# Fitting an antibody to a helix–loop–helix site on chorismate mutase

This site mixes nonpolar side chains with charged ones, on two helical stretches joined by a proline-containing loop. A binder has to cover the nonpolar surface without stranding polar groups away from water. The target is a chorismate mutase from an unclassified Gemmatimonadota bacterium, and the binder is an antibody Fv.

Target sequence: MIEHWREDIDHLDRVLVRLLNLRARLVLRIARSKRAAGLSVRAPAREREVLRDVVDANPGPLAESAVLAVFRLIIRESRRLEEDM

Starting Fv: VH: EVQLQESGPSLVKPSQTLSLTCSVTGDSITSYRWSWIRKFPGNKLEYMGYIFISGFTEYHPSLKSRISITRDTSKNQYYLQLNSVTTEDTATYYCARYPPGYWGQGTSVTVSS VL: DIVLTQSPATLSVTPGDSVSLSCRASQSVDFLLHWYQQKSHESPRLLIKYGDTPLSGIPSRFSGSGSGTDFTLSINSVETEDFGMYFCQQSYNYVQTFGGGTKLEIK

This is the structural model for those sequences.
Amino acid sequence: MIEHWREDIDHLDRVLVRLLNLRARLVLRIARSKRAAGLSVRAPAREREVLRDVVDANPGPLAESAVLAVFRLIIRESRRLEEDM
Amino acid sequence: EVQLQESGPSLVKPSQTLSLTCSVTGDSITSYRWSWIRKFPGNKLEYMGYIFISGFTEYHPSLKSRISITRDTSKNQYYLQLNSVTTEDTATYYCARYPPGYWGQGTSVTVSS
Amino acid sequence: DIVLTQSPATLSVTPGDSVSLSCRASQSVDFLLHWYQQKSHESPRLLIKYGDTPLSGIPSRFSGSGSGTDFTLSINSVETEDFGMYFCQQSYNYVQTFGGGTKLEIK
């Protein structure tokens, strides 16, 4: 019983890693397009919108604080990735 | 448009169980988190707990030993059960949808001999 | 529990005055702070969500500001229908809490 749940979590973790990298690739495409158009890559208003959207979408059981902590890290690492390009 | 309506007894005797129903229209009970909130005489609001989309519940620690929130997805209803009530449980009880913004009308419950 | 302390407890004003209501959290709640108005014999009405975002249909004289621990609800040019109770609520933690309220009353 517990071993089946652990195997399910292992599978989900692999999916999560792939989804994070898919998101990162889209972030880089957007950043490249903005630079080619002479636009600022940094988008504080958009970042606030993302955080509000993920809070609105949160079905639980994670608390809003947990979802925010994760997505603030995702946004921070996406910004670092943009800065390295 | 989502609407919430509380129903249940207005008078409950001490040591009994308070049972309330929230009937929801306009949204599926399985699409959001749904909560119970109460307002005491003197205008103090207390968040009692909620039921997640998954069916798991989270309760205020002071109520954890005697509260139960359940749902019936076929009736699109969710329920509050509060055991071993005292006069201190006299309040107006509200059901509400989370994220915030949609509340029922509230139902007044008096706990008295 | 995250404690929300609202001040002042009572605010007596004349219609046309502008006022600010304070809500201070015992720890950061990020932007997850909401403001409600409750008039006698009515359900609470959500005015501002996420610290600063008015709901549709809320008069423009209501505005919210702040993040973290200090939040303010401002009412520019109070109207007679604005008198009543105002509550803040945090939804940051699993245990959500309300402030004790501010009563806005006619002077």
């Amino acid at each position: 019983m517990i071993e089946h749940w652990r195997e399910d979590i292992d599978h989900l973790d692999r999916v999560l890693v792939r989804l994070l990298n898919l998101r990162a690739r889209l972030v880089l495409r957007i950043a490249r397009s903005k630079r080619a158009a002479g636009l600022s890559v940094r988008a504080p208003a958009r970042e606030r919108e993302v955080l509000r959207d993920v809070v609105d979408a949160n079905p639980g059981p994670l608390a809003e604080s947990a979802v925010l902590a994760v997505f603030r890290l995702i946004i921070r690492e996406s910004r670092r990735l943009e800065e390295d390009m | 448009e989502v609407q919430l309506q509380e129903s249940g007894p207005s008078l409950v005797k001490p040591s009994q169980t308070l049972s309330l129903t929230c009937s929801v229209t306009g949204d599926s009970i399985t699409s959001y988190r749904w909560s119970w909130i109460r307002k005491f005489p003197g205008n103090k609001l207390e968040y009692m707990g909620y039921i997640f989309i998954s069916g798991f519940t989270e309760y205020h620690p002071s109520l954890k030993s005697r509260i139960s929130i359940t749902r019936d997805t076929s009736k699109n209803q969710y329920y509050l059960q509060l055991n071993s009530v005292t006069t201190e449980d006299t309040a107006t009880y509200y059901c509400a949808r989370y994220p915030p913004g949609y509340w029922g009308q509230g139902t007044s419950v008096t706990v008295s001999s | 529990d995250i404690v929300l302390t609202q001040s002042p407890a009572t605010l007596s004003v004349t219609p046309g005055d502008s006022v600010s209501l304070s809500c201070r959290a015992s720890q950061s709640v990020d932007f997850l702070l909401h403001w409600y108005q409750q008039k006698s014999h009515e359900s609470p009405r959500l005015l501002i969500k996420y610290g600063d975002t008015p709901l549709s249909g809320i008069p423009s004289r209501f505005s919210g500001s702040g993040s973290g621990t200090d939040f303010t609800l401002s009412i520019n040019s109070v109207e007679t229908e604005d008198f009543g109770m105002y509550f803040c609520q945090q939804s940051y933690n699993y245990v959500q809490t309300f402030g004790g309220g501010t009563k806005l009353e006619i002077k």

All structures and binding effects here, however plausible, are computed and not measured.

HC and LC mark the binder's heavy and light chains, each numbered sequentially; residues without a chain label are the target's. L51, R52, V55 and D56 lie on one helix, N58 through A63 form the loop, and E64, S65, L68 and R72 lie on the next helix. Each trial modifies the template, the best design so far, and is compared with it.

## The loop

Trial 1. HC I53, in CDR-H2, rests against P59. Can I order HC I53V without worrying about losing binding?

Result: Yes, predicted binding improves, and this variant becomes the template. Valine keeps the P59 contact with one carbon fewer. It may fit the proline more comfortably, though the contacts do not explain the gain.

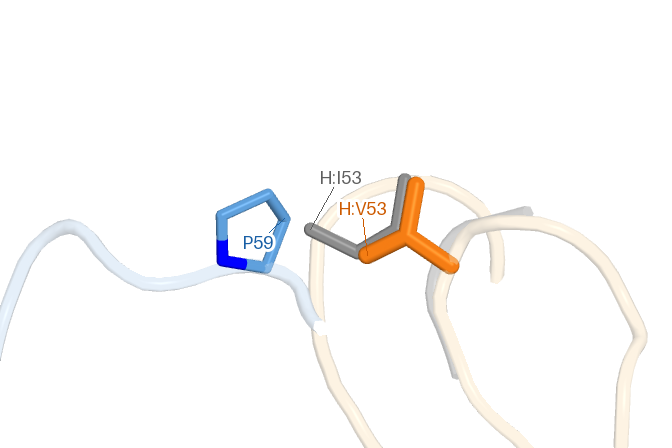
HC I53V beside P59, with the old side chain in gray, the new one in orange and target residues in blue. Throughout, dashed lines are the polar contacts of just the one model drawn; the discussion ignores those that don't recur across predictions.

Trial 2. LC Y94, in CDR-L3, lies along P61, L62 and A63 and hydrogen-bonds to the P61 backbone. Does LC Y94L weaken binding?

Result: No, modelled binding looks unaffected, and the template stays. Leucine reaches only A63, so the tyrosine's other contacts seem dispensable.

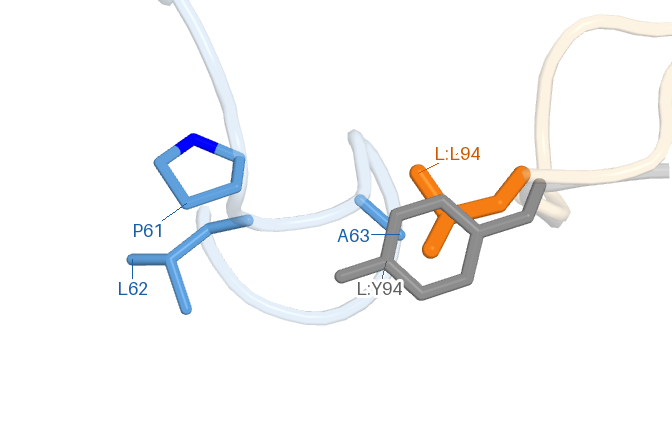
LC Y94L with P61, L62 and A63.

## The helical face

Trial 3. LC F31, in CDR-L1, bridges both helices, touching L51, R52, V55 and L68. Should I prioritize LC F31N when choosing which binders to make?

Result: No, predicted binding falls sharply. The variant cannot be placed reliably on the target. A small polar amide is probably a poor replacement for a ring covering this largely nonpolar patch.

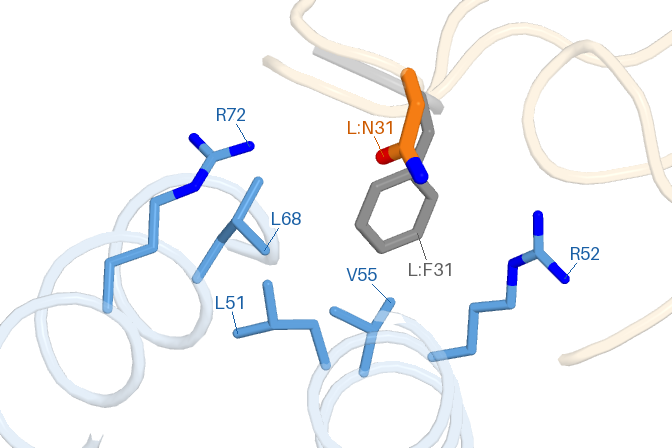
LC F31N with L51, R52, V55, L68 and R72.

Trial 4. Say we engineer LC F31Y, adding a hydroxyl to that same bridging ring. Gain, loss, or no real change?

Result: A large predicted loss, so phenylalanine stays. Tyrosine touches R52 and L68 but misses L51 and V55. LC L32 also loses V55, and LC Y94 its bond to P61, although LC S91 gains a hydrogen bond to E64. The hydroxyl may be too polar or too bulky for the patch.

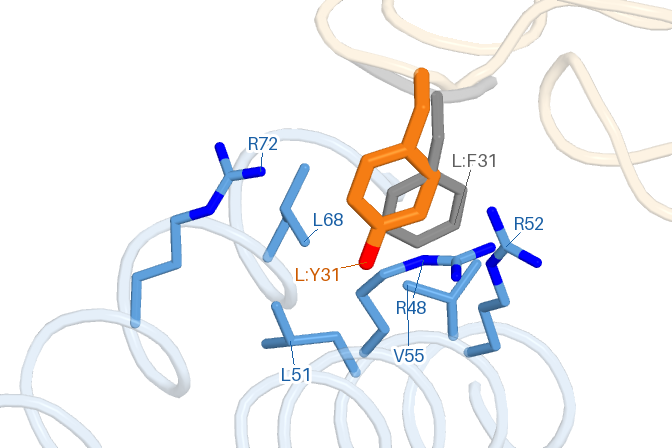
LC F31Y with R48, L51, R52, V55, L68 and R72.

## The flanks of the site

Trial 5. HC F52 covers G60 and P61, while LC D30 touches L68 and forms a salt bridge with R72. Would HC F52M with LC D30E outcompete the template?

Result: No, it is predicted to lose. Methionine keeps both loop contacts, and glutamate keeps the salt bridge but leaves L68. HC R33 gains a hydrogen bond to the N58 backbone, while LC Y94 loses its bond to P61. Both new side chains are more flexible and may be costlier to hold in place, but their effects cannot be separated.

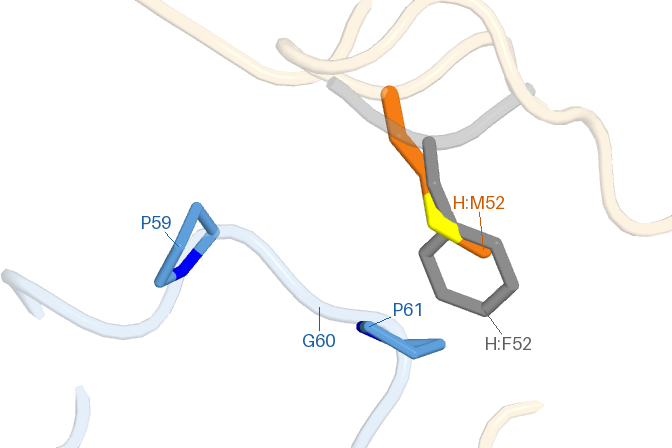
HC F52M with P59, G60 and P61.

Trial 6. LC Y50, in CDR-L2, contacts R52, V55 and D56 and hydrogen-bonds to D56; LC N93 only grazes S65. Can I order LC Y50M/N93M without risking binding?

Result: Yes, binding is expected to hold steady, and the template stays. LC M50 keeps R52 and V55 but gives up D56, LC M93 makes no lasting contact, and LC F31 loses V55. The D56 bond appears optional, perhaps because water can replace it.

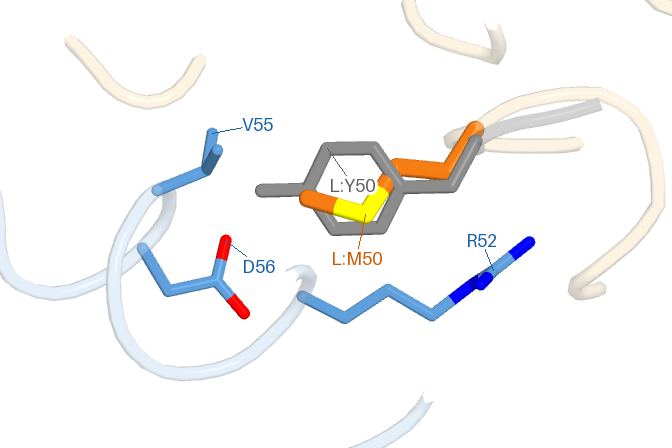
LC Y50M with R52, V55 and D56.

Trial 7. HC R33, in CDR-H1, touches P59 and pairs with E64, whereas HC F56 has no consistent target contact. Does HC R33K/F56E weaken binding?

Result: No, the pair strengthens predicted binding, and both substitutions enter the template. Lysine preserves the P59 contact and salt bridge and adds a hydrogen bond to the N58 backbone. Glutamate just brushes P61. Lysine may suit the loop better, or a polar residue may suit the fringe better than an unused ring; neither is tested alone.

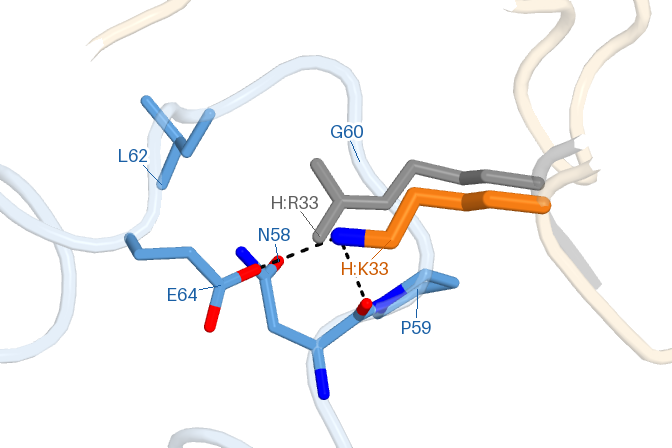
HC R33K with N58, P59, G60, L62 and E64.

Trial 8. HC E56 skims P61, and LC P54 makes no regular contact. Should I prioritize HC E56D with LC P54L?

Result: There is no particular reason to, as predicted binding is essentially unchanged; neither is kept. Neither new residue engages the target, though LC S91 gains a hydrogen bond to E64. Both positions seem too peripheral for these changes to matter.

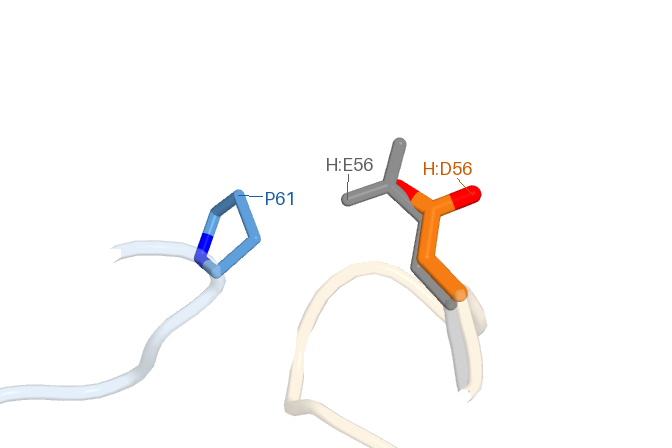
HC E56D near P61.

Trial 9. LC T53 makes only glancing contact with R52. Say we engineer LC T53E: gain, loss, or no real change?

Result: No real change is predicted, so threonine stays. Glutamate does form a salt bridge with R52. However, LC D52 already pairs with that arginine in the template, and a second acid may barely repay the cost of shedding water.

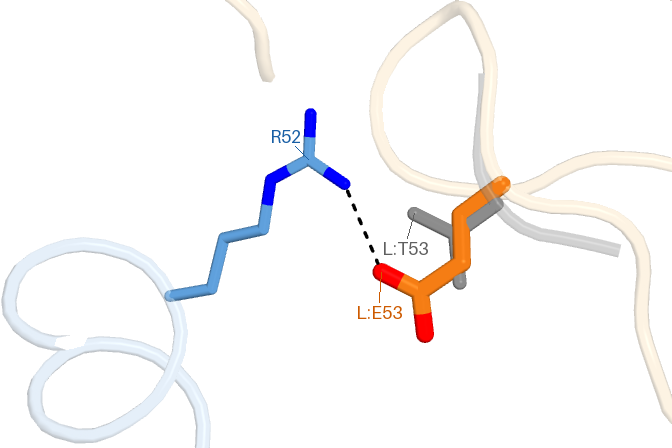
LC T53E with R52.

Trial 10. HC P99, in CDR-H3, lightly touches D56. Would HC P99T outcompete the template?

Result: Plausibly not; the modelled pair look evenly matched, and proline stays. Threonine touches D56 just as lightly, suggesting that neither side chain contributes much.

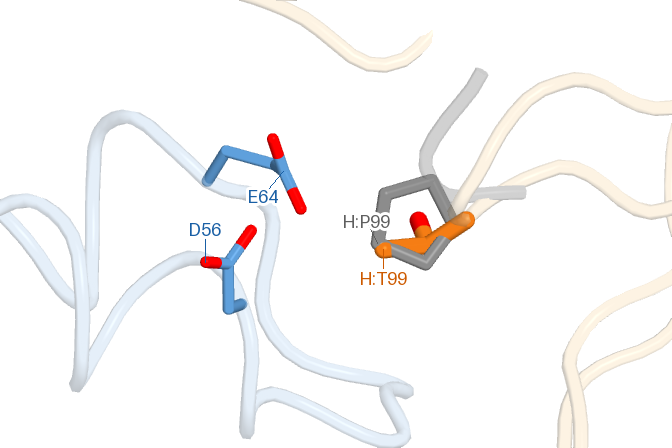
HC P99T with D56 and E64.

## Where the helices meet the loop

Trial 11. LC L32 sits against V55, E64 and L68. Can I order LC L32I without worrying about binding?

Result: Yes, predicted binding holds, though the template stays. Isoleucine retains only V55; HC Y98 loses E64, and HC P99 settles against D56. Keeping a similarly sized nonpolar group on V55 may be enough.

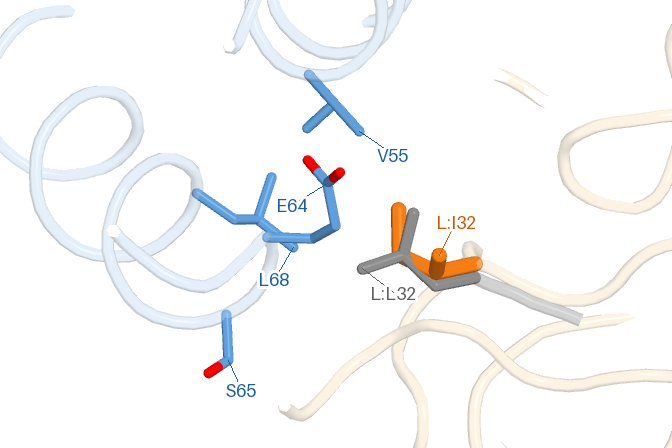
LC L32I with V55, E64, S65 and L68.

Trial 12. HC Y98 leans on E64, and LC F31 spans L51, R52, V55 and L68. Does HC Y98F with LC F31Y weaken binding?

Result: Yes, it is predicted to, and neither is kept. HC F98 still contacts E64. LC Y31 touches L68 and hydrogen-bonds to the R52 backbone, but again misses L51 and V55. Trial 4 makes LC F31Y the likelier cause, while the effect of HC Y98F alone is unknown.

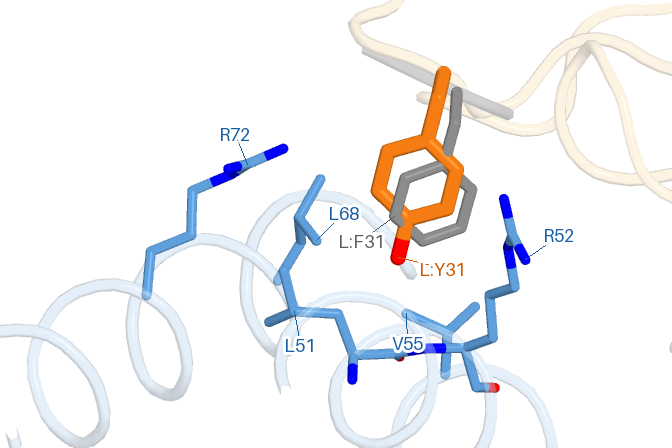
LC F31Y with L51, R52, V55, L68 and R72.

Trial 13. HC K33 touches P59, hydrogen-bonds to the N58 backbone and pairs with E64. Should I prioritize HC K33I?

Result: Not particularly; computed binding is about the same, and lysine stays. Isoleucine keeps only P59, while LC S91 gains a hydrogen bond to E64 and LC F31 loses V55. Nonpolar contact and the serine bond may compensate. This cautions against crediting the lysine's polar contacts for trial 7.

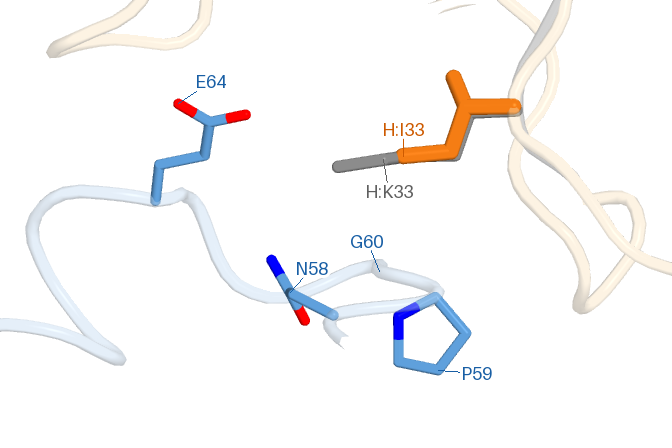
HC K33I with N58, P59, G60 and E64.

Trial 14. LC D52 forms a salt bridge with R52, and LC Y94 lines P61 through A63, bonding to the P61 backbone. Say we engineer LC D52E/Y94I: gain, loss, or no real change?

Result: A predicted loss, so the template stays. Glutamate only grazes R52, and isoleucine touches only A63. LC S91 gains its E64 bond, and LC F31 loses V55. Because LC Y94L tolerates the same reduced loop contact, the lost salt bridge is a reasonable suspect, but isoleucine's branching could also matter.

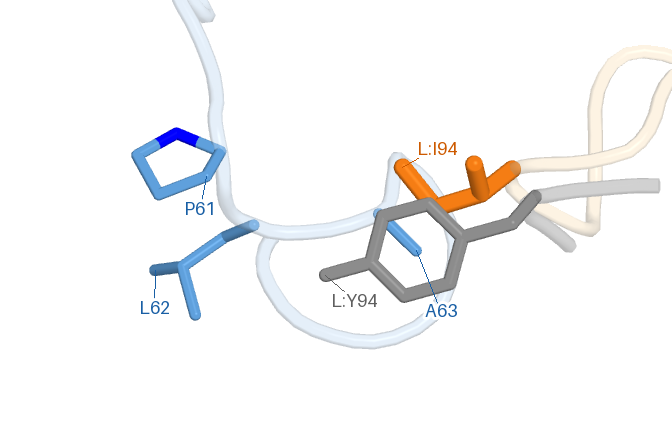
LC Y94I with P61, L62 and A63.

Trial 15. LC P54, in CDR-L2, has no persistent contact with the target. Would LC P54L alone outcompete the template?

Result: Plausibly not; they are evenly matched in prediction, and proline stays. Leucine does not engage the target either, consistent with trial 8.

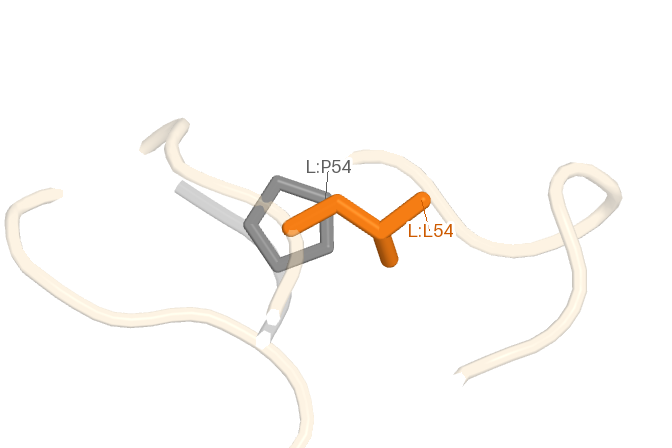
LC P54L, with no target residue close enough to draw.

Trial 16. HC F52 lies over G60 and P61, and LC L32 meets V55, E64 and L68. Can I order HC F52Y with LC L32Y without risking binding?

Result: No, predicted binding drops steeply, and no dependable bound arrangement emerges. Tyrosine could crowd the space that leucine fills, or the added hydroxyl could disturb the loop contact. Neither substitution can be singled out.

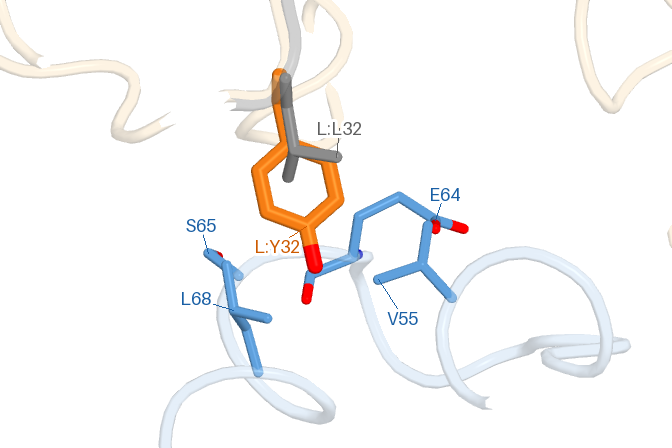
LC L32Y laid onto the template's pose, with V55, E64, S65 and L68.

## The whole interface

The best design is the trial 7 template, carrying HC R33K/I53V/F56E. It is predicted to bind far better than the starting Fv, with moderate confidence in the modelled interface.

Final Fv: VH: EVQLQESGPSLVKPSQTLSLTCSVTGDSITSYKWSWIRKFPGNKLEYMGYIFVSGETEYHPSLKSRISITRDTSKNQYYLQLNSVTTEDTATYYCARYPPGYWGQGTSVTVSS VL: DIVLTQSPATLSVTPGDSVSLSCRASQSVDFLLHWYQQKSHESPRLLIKYGDTPLSGIPSRFSGSGSGTDFTLSINSVETEDFGMYFCQQSYNYVQTFGGGTKLEIK

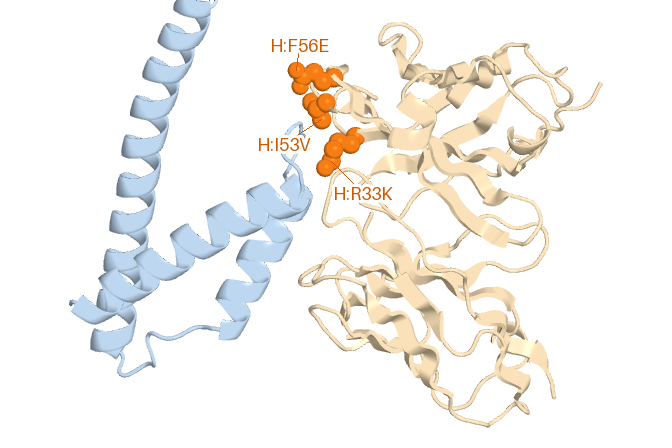
The final complex, with the target in pale blue, the binder in pale orange and the side chains of HC R33K/I53V/F56E as orange spheres.

On the helices, the predictions favor phenylalanine at LC 31 over L51, V55 and L68, with leucine or isoleucine beside it at LC 32. They support keeping the short acids LC D30 and LC D52 opposite R72 and R52, although both are changed only in pairs. LC Y92, whose backbone bonds to S65, and HC Y98, against E64, also carry contacts, but their individual importance is untested.

On the loop, they favor valine at HC 53 against P59, retaining phenylalanine at HC 52 over G60 and P61, and HC K33 together with HC E56. There is latitude for isoleucine at HC 33, aspartate at HC 56, methionine at LC 50 and leucine at LC 94.

Above all, the predictions argue against asparagine or tyrosine at LC 31, and against tyrosines at HC 52 and LC 32 together. An extra salt bridge to R52 brings no predicted gain, so preserving the nonpolar fit looks more useful than adding charge pairs.